The target was a PqqD family protein from Alteromonadaceae, or possibly one domain of it. The site addressed here combined helical surfaces with neighbouring strands and loops, and the binder was a nanobody of 112 residues.

Target sequence: MPNKPNAVKLAESALVQKVSEEMVILDVNNGQYYTLNEVAADMVELVRLGSSTDEIVNAICSQYDAKESEVEADLHALLATLLDKQLVYSVD

Starting nanobody: EVQLVESGGGLVQAGGSLRLSCVASGIISLGNAMAWYRQPPGNERDWVATIGYFSIIYADSVKGRFTVSRDNAKNTLYLQMNSLEPEDTATYYCWDYDNDIWGQGTLVTVSS

The two are predicted to dock like this:
Amino acid sequence: MPNKPNAVKLAESALVQKVSEEMVILDVNNGQYYTLNEVAADMVELVRLGSSTDEIVNAICSQYDAKESEVEADLHALLATLLDKQLVYSVD
Amino acid sequence: EVQLVESGGGLVQAGGSLRLSCVASGIISLGNAMAWYRQPPGNERDWVATIGYFSIIYADSVKGRFTVSRDNAKNTLYLQMNSLEPEDTATYYCWDYDNDIWGQGTLVTVSS
Repeated sequence: MPNKPNAVKLAESALVQKVSEEMVILDVNNGQYYTLNEVAADMVELVRLGSSTDEIVNAICSQYDAKESEVEADLHALLATLLDKQLVYSVD
Repeated sequence: EVQLVESGGGLVQAGGSLRLSCVASGIISLGNAMAWYRQPPGNERDWVATIGYFSIIYADSVKGRFTVSRDNAKNTLYLQMNSLEPEDTATYYCWDYDNDIWGQGTLVTVSS
């Protein structure tokens, strides 16, 4: 399905900075920024490191002792938002 | 048929606070991913925040002033709005990403 990529990469325009437990993403093309809470920040950090969506789900499940189905849905919602804002792109 | 119903809007002075609610009606629960949007008068609908089970992402315009949360037992999504500014005046909508359902909106007016 084109709306559920197996892997994504950060757009070159998306500058990422972890601030304490949270993350800020700055879109250098338009000067907009976005604030992500701790869980979302960990997901995006794994994207930055080259992890696939399956690998991200597994890592987050282990780190937070969370149900796989909830993490999978959570990641897909986050990625849909990031794709819509052109902060990531699909690499399948 | 699933409906989302926003409430909590109203008239508030700048610097004030409001708490919006979005309740899923019927026999279903809130979607796994929910969002708040707002549409200022005469303008396009703007994204405010997205919340999953655990992850949250906010637009820069509301950082530190708005908090999104959910109470799954009550099938309710919340938007706590603090330090309101006149630029926050808009109709606020909740959106269920999984079901692609929008609420009908609740009007927030912030006077100076």

Residues are numbered sequentially along each chain, not by an antibody scheme. Every structure and binding outcome described here was computed, and none was measured.

In the starting model, the nanobody's CDR2 reached from target E70 and D74 on a helix to T35 on a strand and N37 just beyond it. Binder framework residue W47 lay against target Y34, T81 and K85, with CDR1 and CDR3 adding smaller contacts.

## Candidate 1: Y53F+I57D

Binder Y53 rested on target E70 and hydrogen-bonded to D74 through its backbone, while binder I57 sat among target Y34, L36, L78 and T81. With Y53F+I57D, predicted binding was far weaker, and the starting design was retained. No reliable complex emerged. Placing a charge among leucines was a plausible cause, although the two substitutions were not separated.

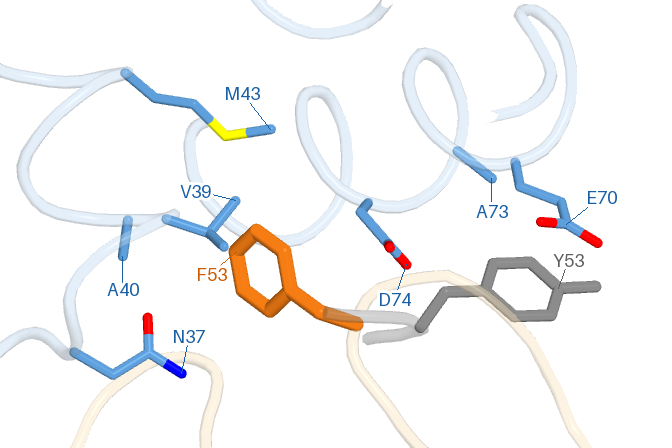
Y53F near target N37, V39, E70 and D74, with the old side chain in gray, the new one in orange and target residues in blue. Here and below, any dashes link polar atoms that lie close in one sampled model; the text follows the consensus of the predictions, so the two can differ.

## Candidate 2: I57F

I57F alone put an aromatic ring into the patch formed by target Y34, L36, L78 and T81. It gave a poorer predicted binder and was dropped. The ring kept the last three neighbours but lost Y34, and binder T50 lost its hydrogen bond to target T81. Shape, as well as hydrophobicity, seemed to matter here.

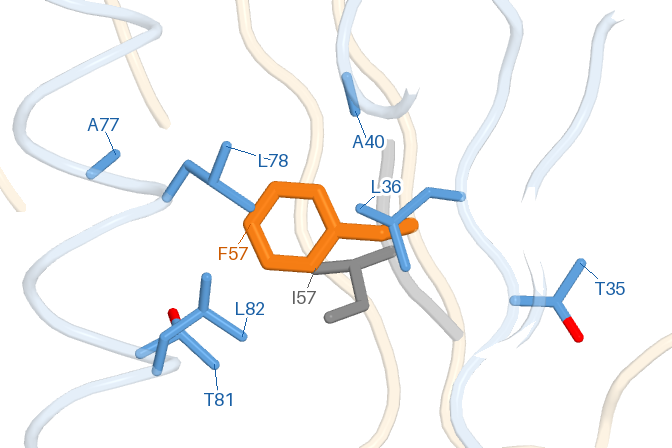
I57F among target residues including L36, L78 and T81.

## Candidate 3: I56F

I56F enlarged a binder residue that lay against target N37 and bonded to it through the main chain. Predicted binding was about the same, so isoleucine stayed. Phenylalanine reproduced these contacts, probably because backbone hydrogen bonds depend little on the attached side chain.

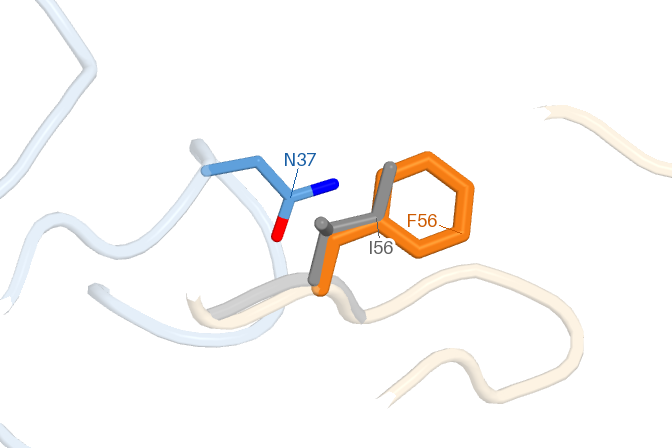
I56F beside target N37.

## Candidate 4: S55T

Binder S55 touched target A40 and hydrogen-bonded to D74 through both backbone and hydroxyl, and S55T added a methyl group to it. The modelled interface improved, making this the best design so far. Threonine preserved the bonds and extended its packing to target V39, M43 and D74. The methyl apparently filled spare nonpolar space without displacing the hydroxyl.

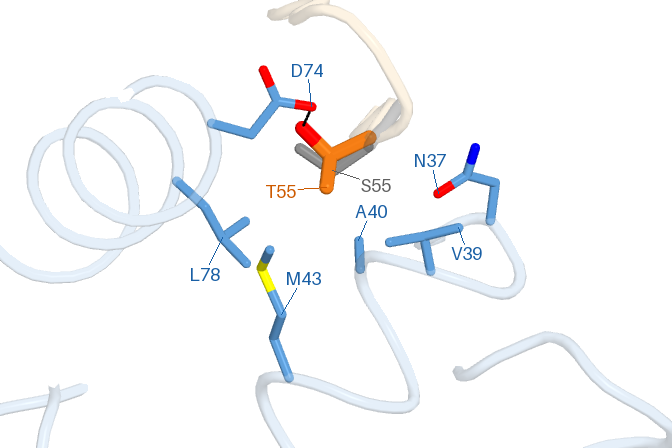
S55T with target N37, V39, A40, M43, D74 and L78.

## Candidate 5: G52S+Y53F

Binder G52 only grazed target D74, while binder Y53 lay against target E70 and D74. The G52S+Y53F candidate was predicted to bind worse than the S55T design and was set aside. Serine now pressed on D74, and phenylalanine kept the tyrosine's contacts. Crowding of the aspartate or loss of glycine's backbone freedom may have been responsible, but the missing tyrosine hydroxyl could not be excluded.

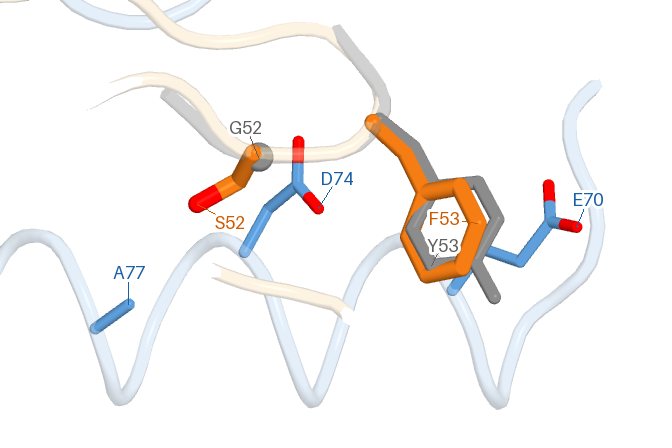
G52S+Y53F with target E70, D74 and A77.

## Candidate 6: I56V

I56V shortened the binder side chain resting on target N37. The modelled interface was essentially unchanged in quality, and the substitution was not kept. Valine retained both the packing and the backbone bonds. With larger and smaller side chains tolerated, this position appeared to work mainly through its main chain.

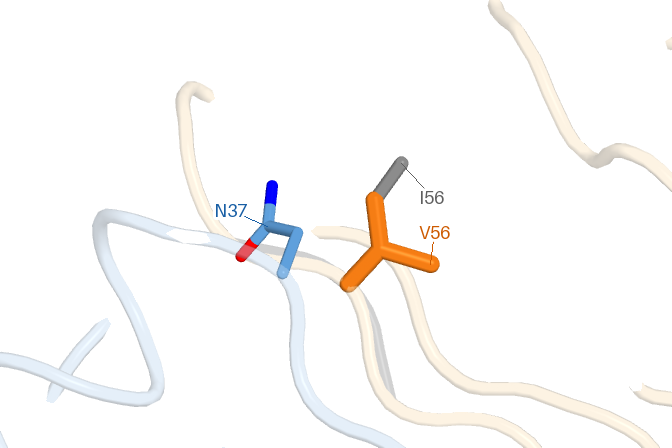
I56V next to target N37.

## Candidate 7: G52E+Y58M

G52E+Y58M replaced the binder glycine beside target D74 and a tyrosine whose backbone paired with target T35. The modelled interface deteriorated sharply, and neither substitution was carried forward. Methionine maintained the pairing. Glutamate reached target A77 and L78 but brought its negative charge close to D74, which lost its bond to the hydroxyl of binder T55. Repulsion and crowding at D74 were the likeliest explanation.

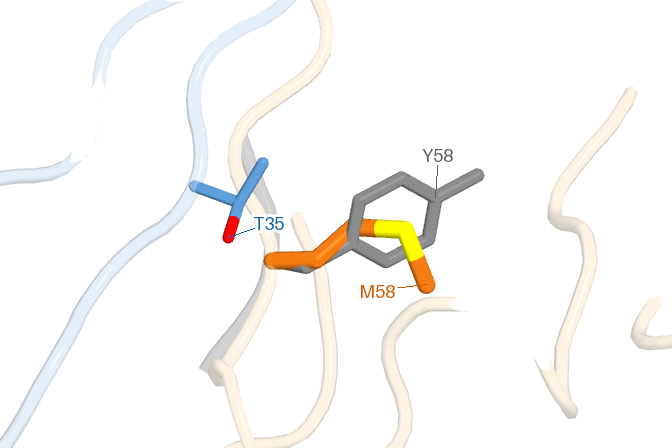
Y58M alongside target T35.

## Candidate 8: G52K

G52K placed a positive charge where the binder glycine had skimmed target D74. By the model, this candidate was far less likely to bind, and glycine remained. The nanobody could not be placed with confidence. Since even a complementary charge fared badly, position 52 probably lacked room for a long side chain or required a backbone conformation suited to glycine.

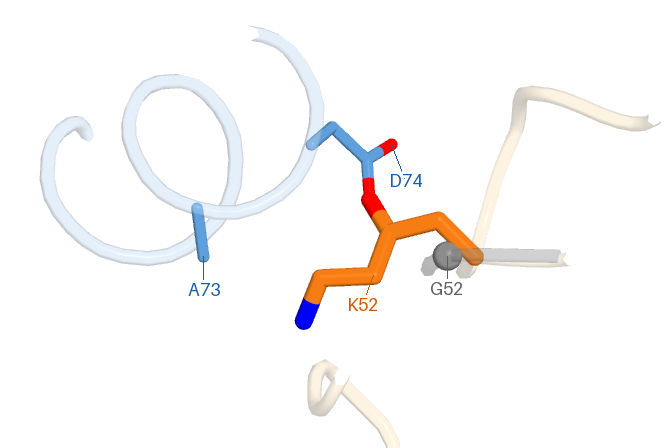
G52K near target A73 and D74.

## Candidate 9: Y53S+F54I

Y53S+F54I removed two aromatic rings from CDR2. The tyrosine had contacted target E70 and D74, and the phenylalanine target V39, A66, E70 and V71. Predicted binding was stronger, and both substitutions joined S55T in the best design so far.

Serine still touched E70 and isoleucine V39, with the backbone bonds to target N37 and D74 intact. Elsewhere, binder D46 gained a salt bridge to target K85, and binder Y97 a hydrogen bond to target T81, while binder I57 lost contact with target Y34 and T81. A slimmer loop may have let the nanobody settle differently, though neither substitution could be credited alone.

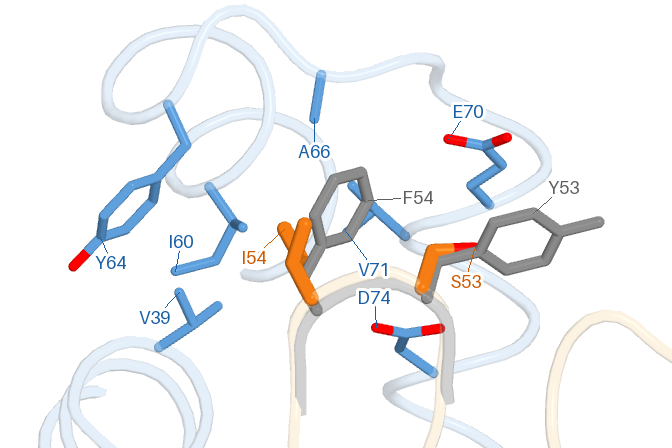
Y53S+F54I with target residues including V39, A66, E70, V71 and D74.

## Candidate 10: I54V+I56K

Binder I54 leaned on target V39, and binder I56 on target N37. I54V+I56K produced a poorer predicted binder and was discarded. Both new residues kept their predecessors' contacts, although the bond from binder Y97 to target T81 disappeared. The local contacts did not explain the decline.

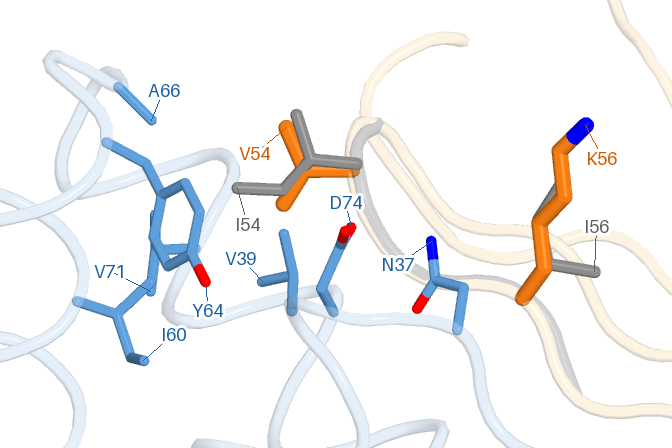
I54V+I56K with target residues including N37, V39 and D74.

## Candidate 11: I54Y+I57Q

I54Y+I57Q altered the binder isoleucines that met target V39 and the target pair L36 and L78, respectively. Predicted binding held roughly level, leaving the best design so far in place. Tyrosine spread over target A66, E70 and V71 and hydrogen-bonded to E70 and the K67 backbone. Glutamine kept only L78, and binder T50 and Y97 both lost their bonds to target T81. Gains and losses may have cancelled.

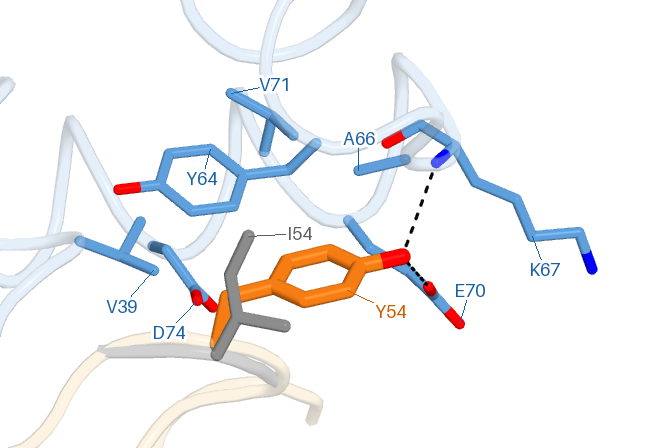
I54Y among target V39, Y64, A66, K67, E70, V71 and D74.

## Candidate 12: D98Y

In CDR3, D98Y replaced an aspartate that had made only marginal contact with target A73. The candidate was predicted to bind about equally well and was not adopted. Tyrosine reached target M1 and A73, bonding to the latter's backbone. The binder's salt bridge to target K85 and hydrogen bonds to T81 were lost, however, which perhaps offset the gain.

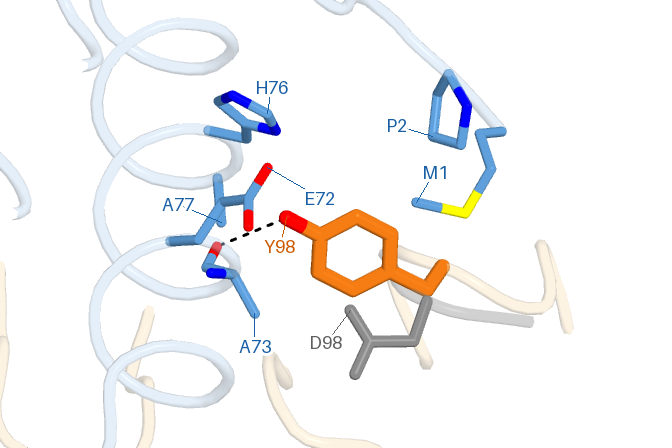
D98Y with target M1, P2, E72, A73, H76 and A77.

## Candidate 13: S53I+I57Y

Binder S53 touched target E70, and binder I57 lay against target L36 and L78. S53I+I57Y enlarged both side chains. It was a much poorer predicted binder and was rejected. With no dependable bound arrangement, the cause was uncertain, but the earlier I57F result suggested that a ring fitted badly at position 57.

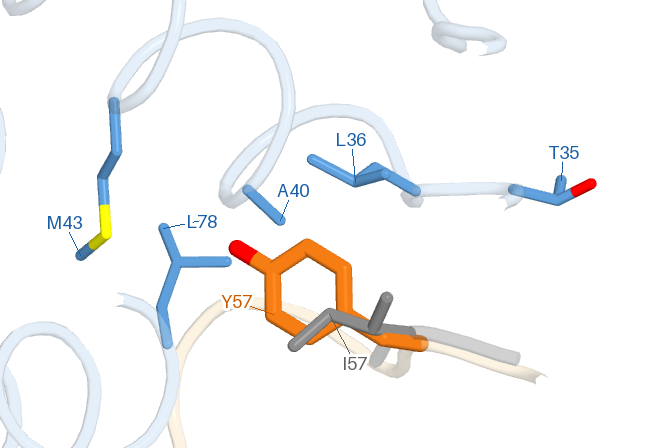
I57Y, laid onto the earlier design's pose, with target T35, L36, A40, M43 and L78.

## Candidate 14: A33M

A33M lengthened a CDR1 residue that had lightly brushed target A73 and A77. Predicted binding became far weaker, so alanine was kept. Methionine contacted A77, but binder W47 and T50 lost their interactions with target T81, and the salt bridge to target K85 broke. The longer side chain may have propped the nanobody away from the helix.

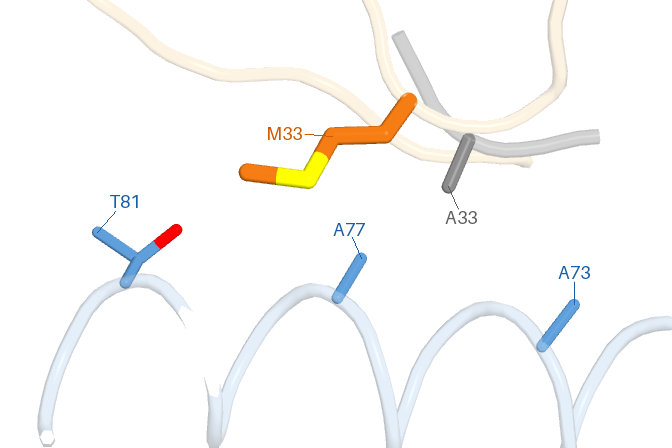
A33M with target A73, A77 and T81.

## Candidate 15: A59K+Y97F

Binder A59 scarcely reached target Y33, whereas binder Y97 lay on target A77 and bonded to T81. A59K+Y97F left predicted binding much as it was and was not retained. Lysine stayed at the margin, phenylalanine covered target A77 and A80, and binder D60 gained a hydrogen bond to target T35. The tyrosine hydroxyl therefore seemed dispensable, at least in this combination.

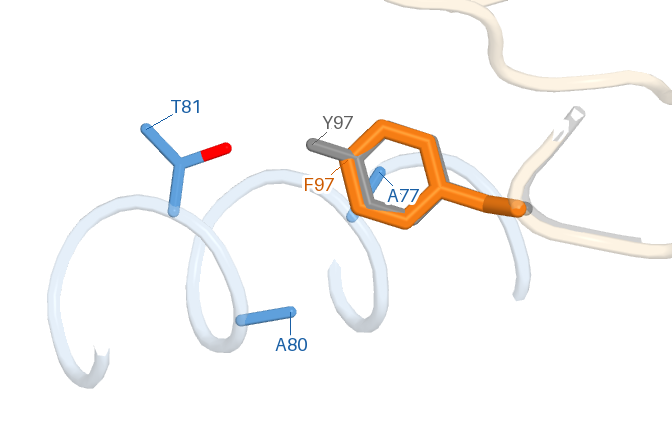
Y97F with target A77, A80 and T81.

## Candidate 16: N32R+T50S

N32R+T50S changed a binder asparagine resting on target A73 and a threonine bonded to target T81. By the model, binding was about as likely as before, and the best design so far stood. Arginine added a bond to the backbone of target S69, while serine hardly engaged T81. One polar contact may simply have replaced another.

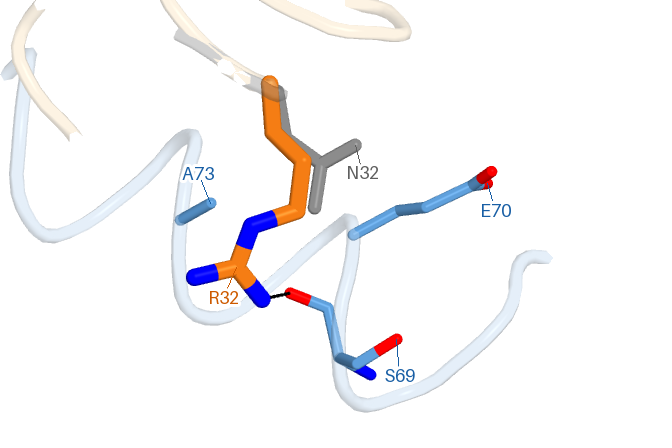
N32R near target S69, E70 and A73.

## Candidate 17: S53F+Y97I

S53F+Y97I replaced the binder serine beside target E70 and the tyrosine that engaged target A77 and T81. The modelled interface deteriorated, and the pair was dropped. Phenylalanine added contact with target D74, but isoleucine found no consistent partner, and the polar links to target T81 and K85 vanished. Renewed bulk at position 53, loss of the ring at 97, or both could have been the cause.

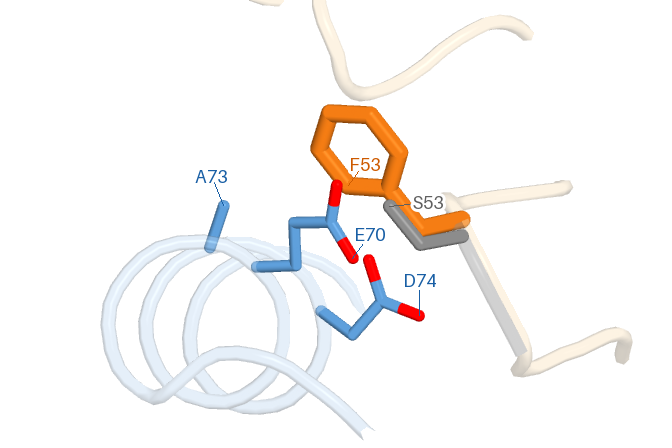
S53F with target E70, A73 and D74.

## Candidate 18: N32K+I56T

Binder N32 touched target A73, and binder I56 both contacted and bonded to target N37. The N32K+I56T candidate was predicted to bind better and became the best design so far. Lysine extended along the helix to target S69 while keeping A73. Threonine gave up the packing on N37 but preserved the backbone bonds. Longer reach at 32 or a more polar surface at 56 might have helped, but their contributions were not separated.

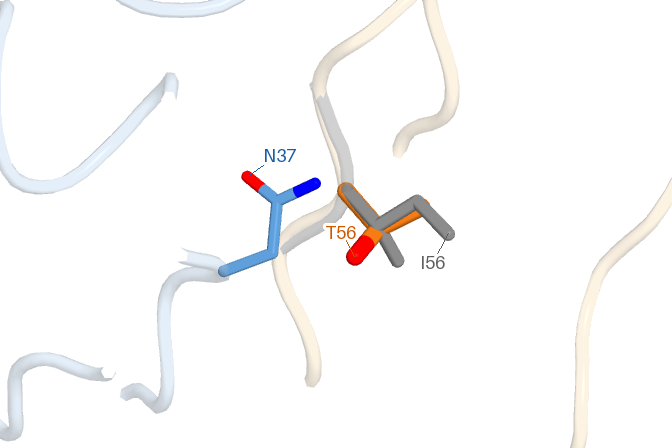
I56T beside target N37.

## Candidate 19: S53F+I57K

S53F+I57K exchanged the binder serine at target E70 and the isoleucine against target L36 and L78. The candidate was predicted to bind far worse and was abandoned. The model offered no trustworthy complex. As with aspartate at 57, the cost of burying a charge among leucines was a likely factor, possibly compounded by the ring at 53.

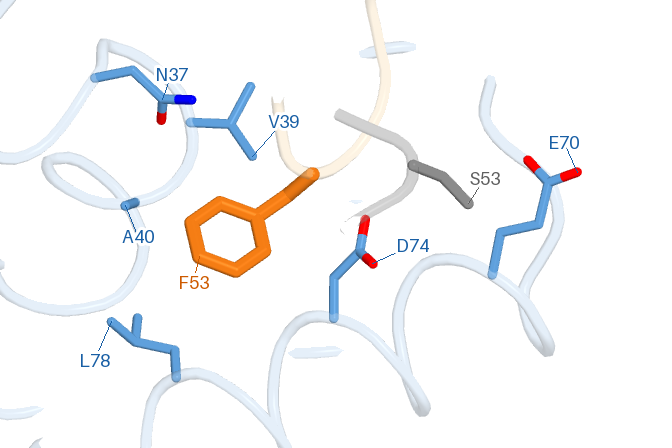
S53F with target N37, V39, A40, E70, D74 and L78.

## The resulting design

The best design overall was candidate 18, carrying N32K+Y53S+F54I+S55T+I56T. It was a far better predicted binder than the starting nanobody, and its interface was modelled with confidence.

Final sequence: EVQLVESGGGLVQAGGSLRLSCVASGIISLGKAMAWYRQPPGNERDWVATIGSITTIYADSVKGRFTVSRDNAKNTLYLQMNSLEPEDTATYYCWDYDNDIWGQGTLVTVSS

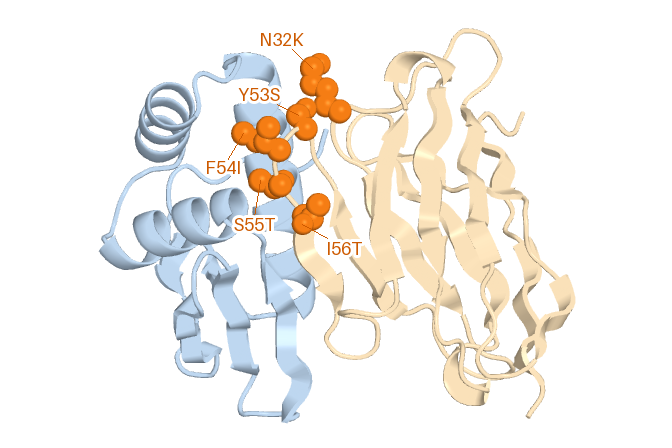
The whole final complex, with the target in pale blue, the binder in pale orange and the side chains that differ from the start as orange spheres.

The predictions favored a binder anchored by main-chain hydrogen bonds, with positions 53 to 55 holding target D74, and positions 56, 58 and 60 pairing with target N37, T35 and Y33. The clearest side-chain gain was threonine at binder position 55, which combined a hydroxyl for D74 with nonpolar contact to target V39 and M43. Glycine was preferred at 52, and isoleucine at 57 against the target's leucines. Serine at 53 with isoleucine at 54, and lysine at 32 with threonine at 56, were favored as pairs. Around this core, binder D46, W47, T50 and an aromatic residue at 97 engaged the target helix from A77 to K85.

The predictions argued against side chains at binder position 52 and bulk at 33. Every candidate with a ring or a charge at 57 also fared worse, as did those introducing phenylalanine or isoleucine at 53, although of these only I57F was tested alone. Extra contacts at the edge generally brought no predicted benefit when existing bonds to target T81 or K85 were lost in exchange.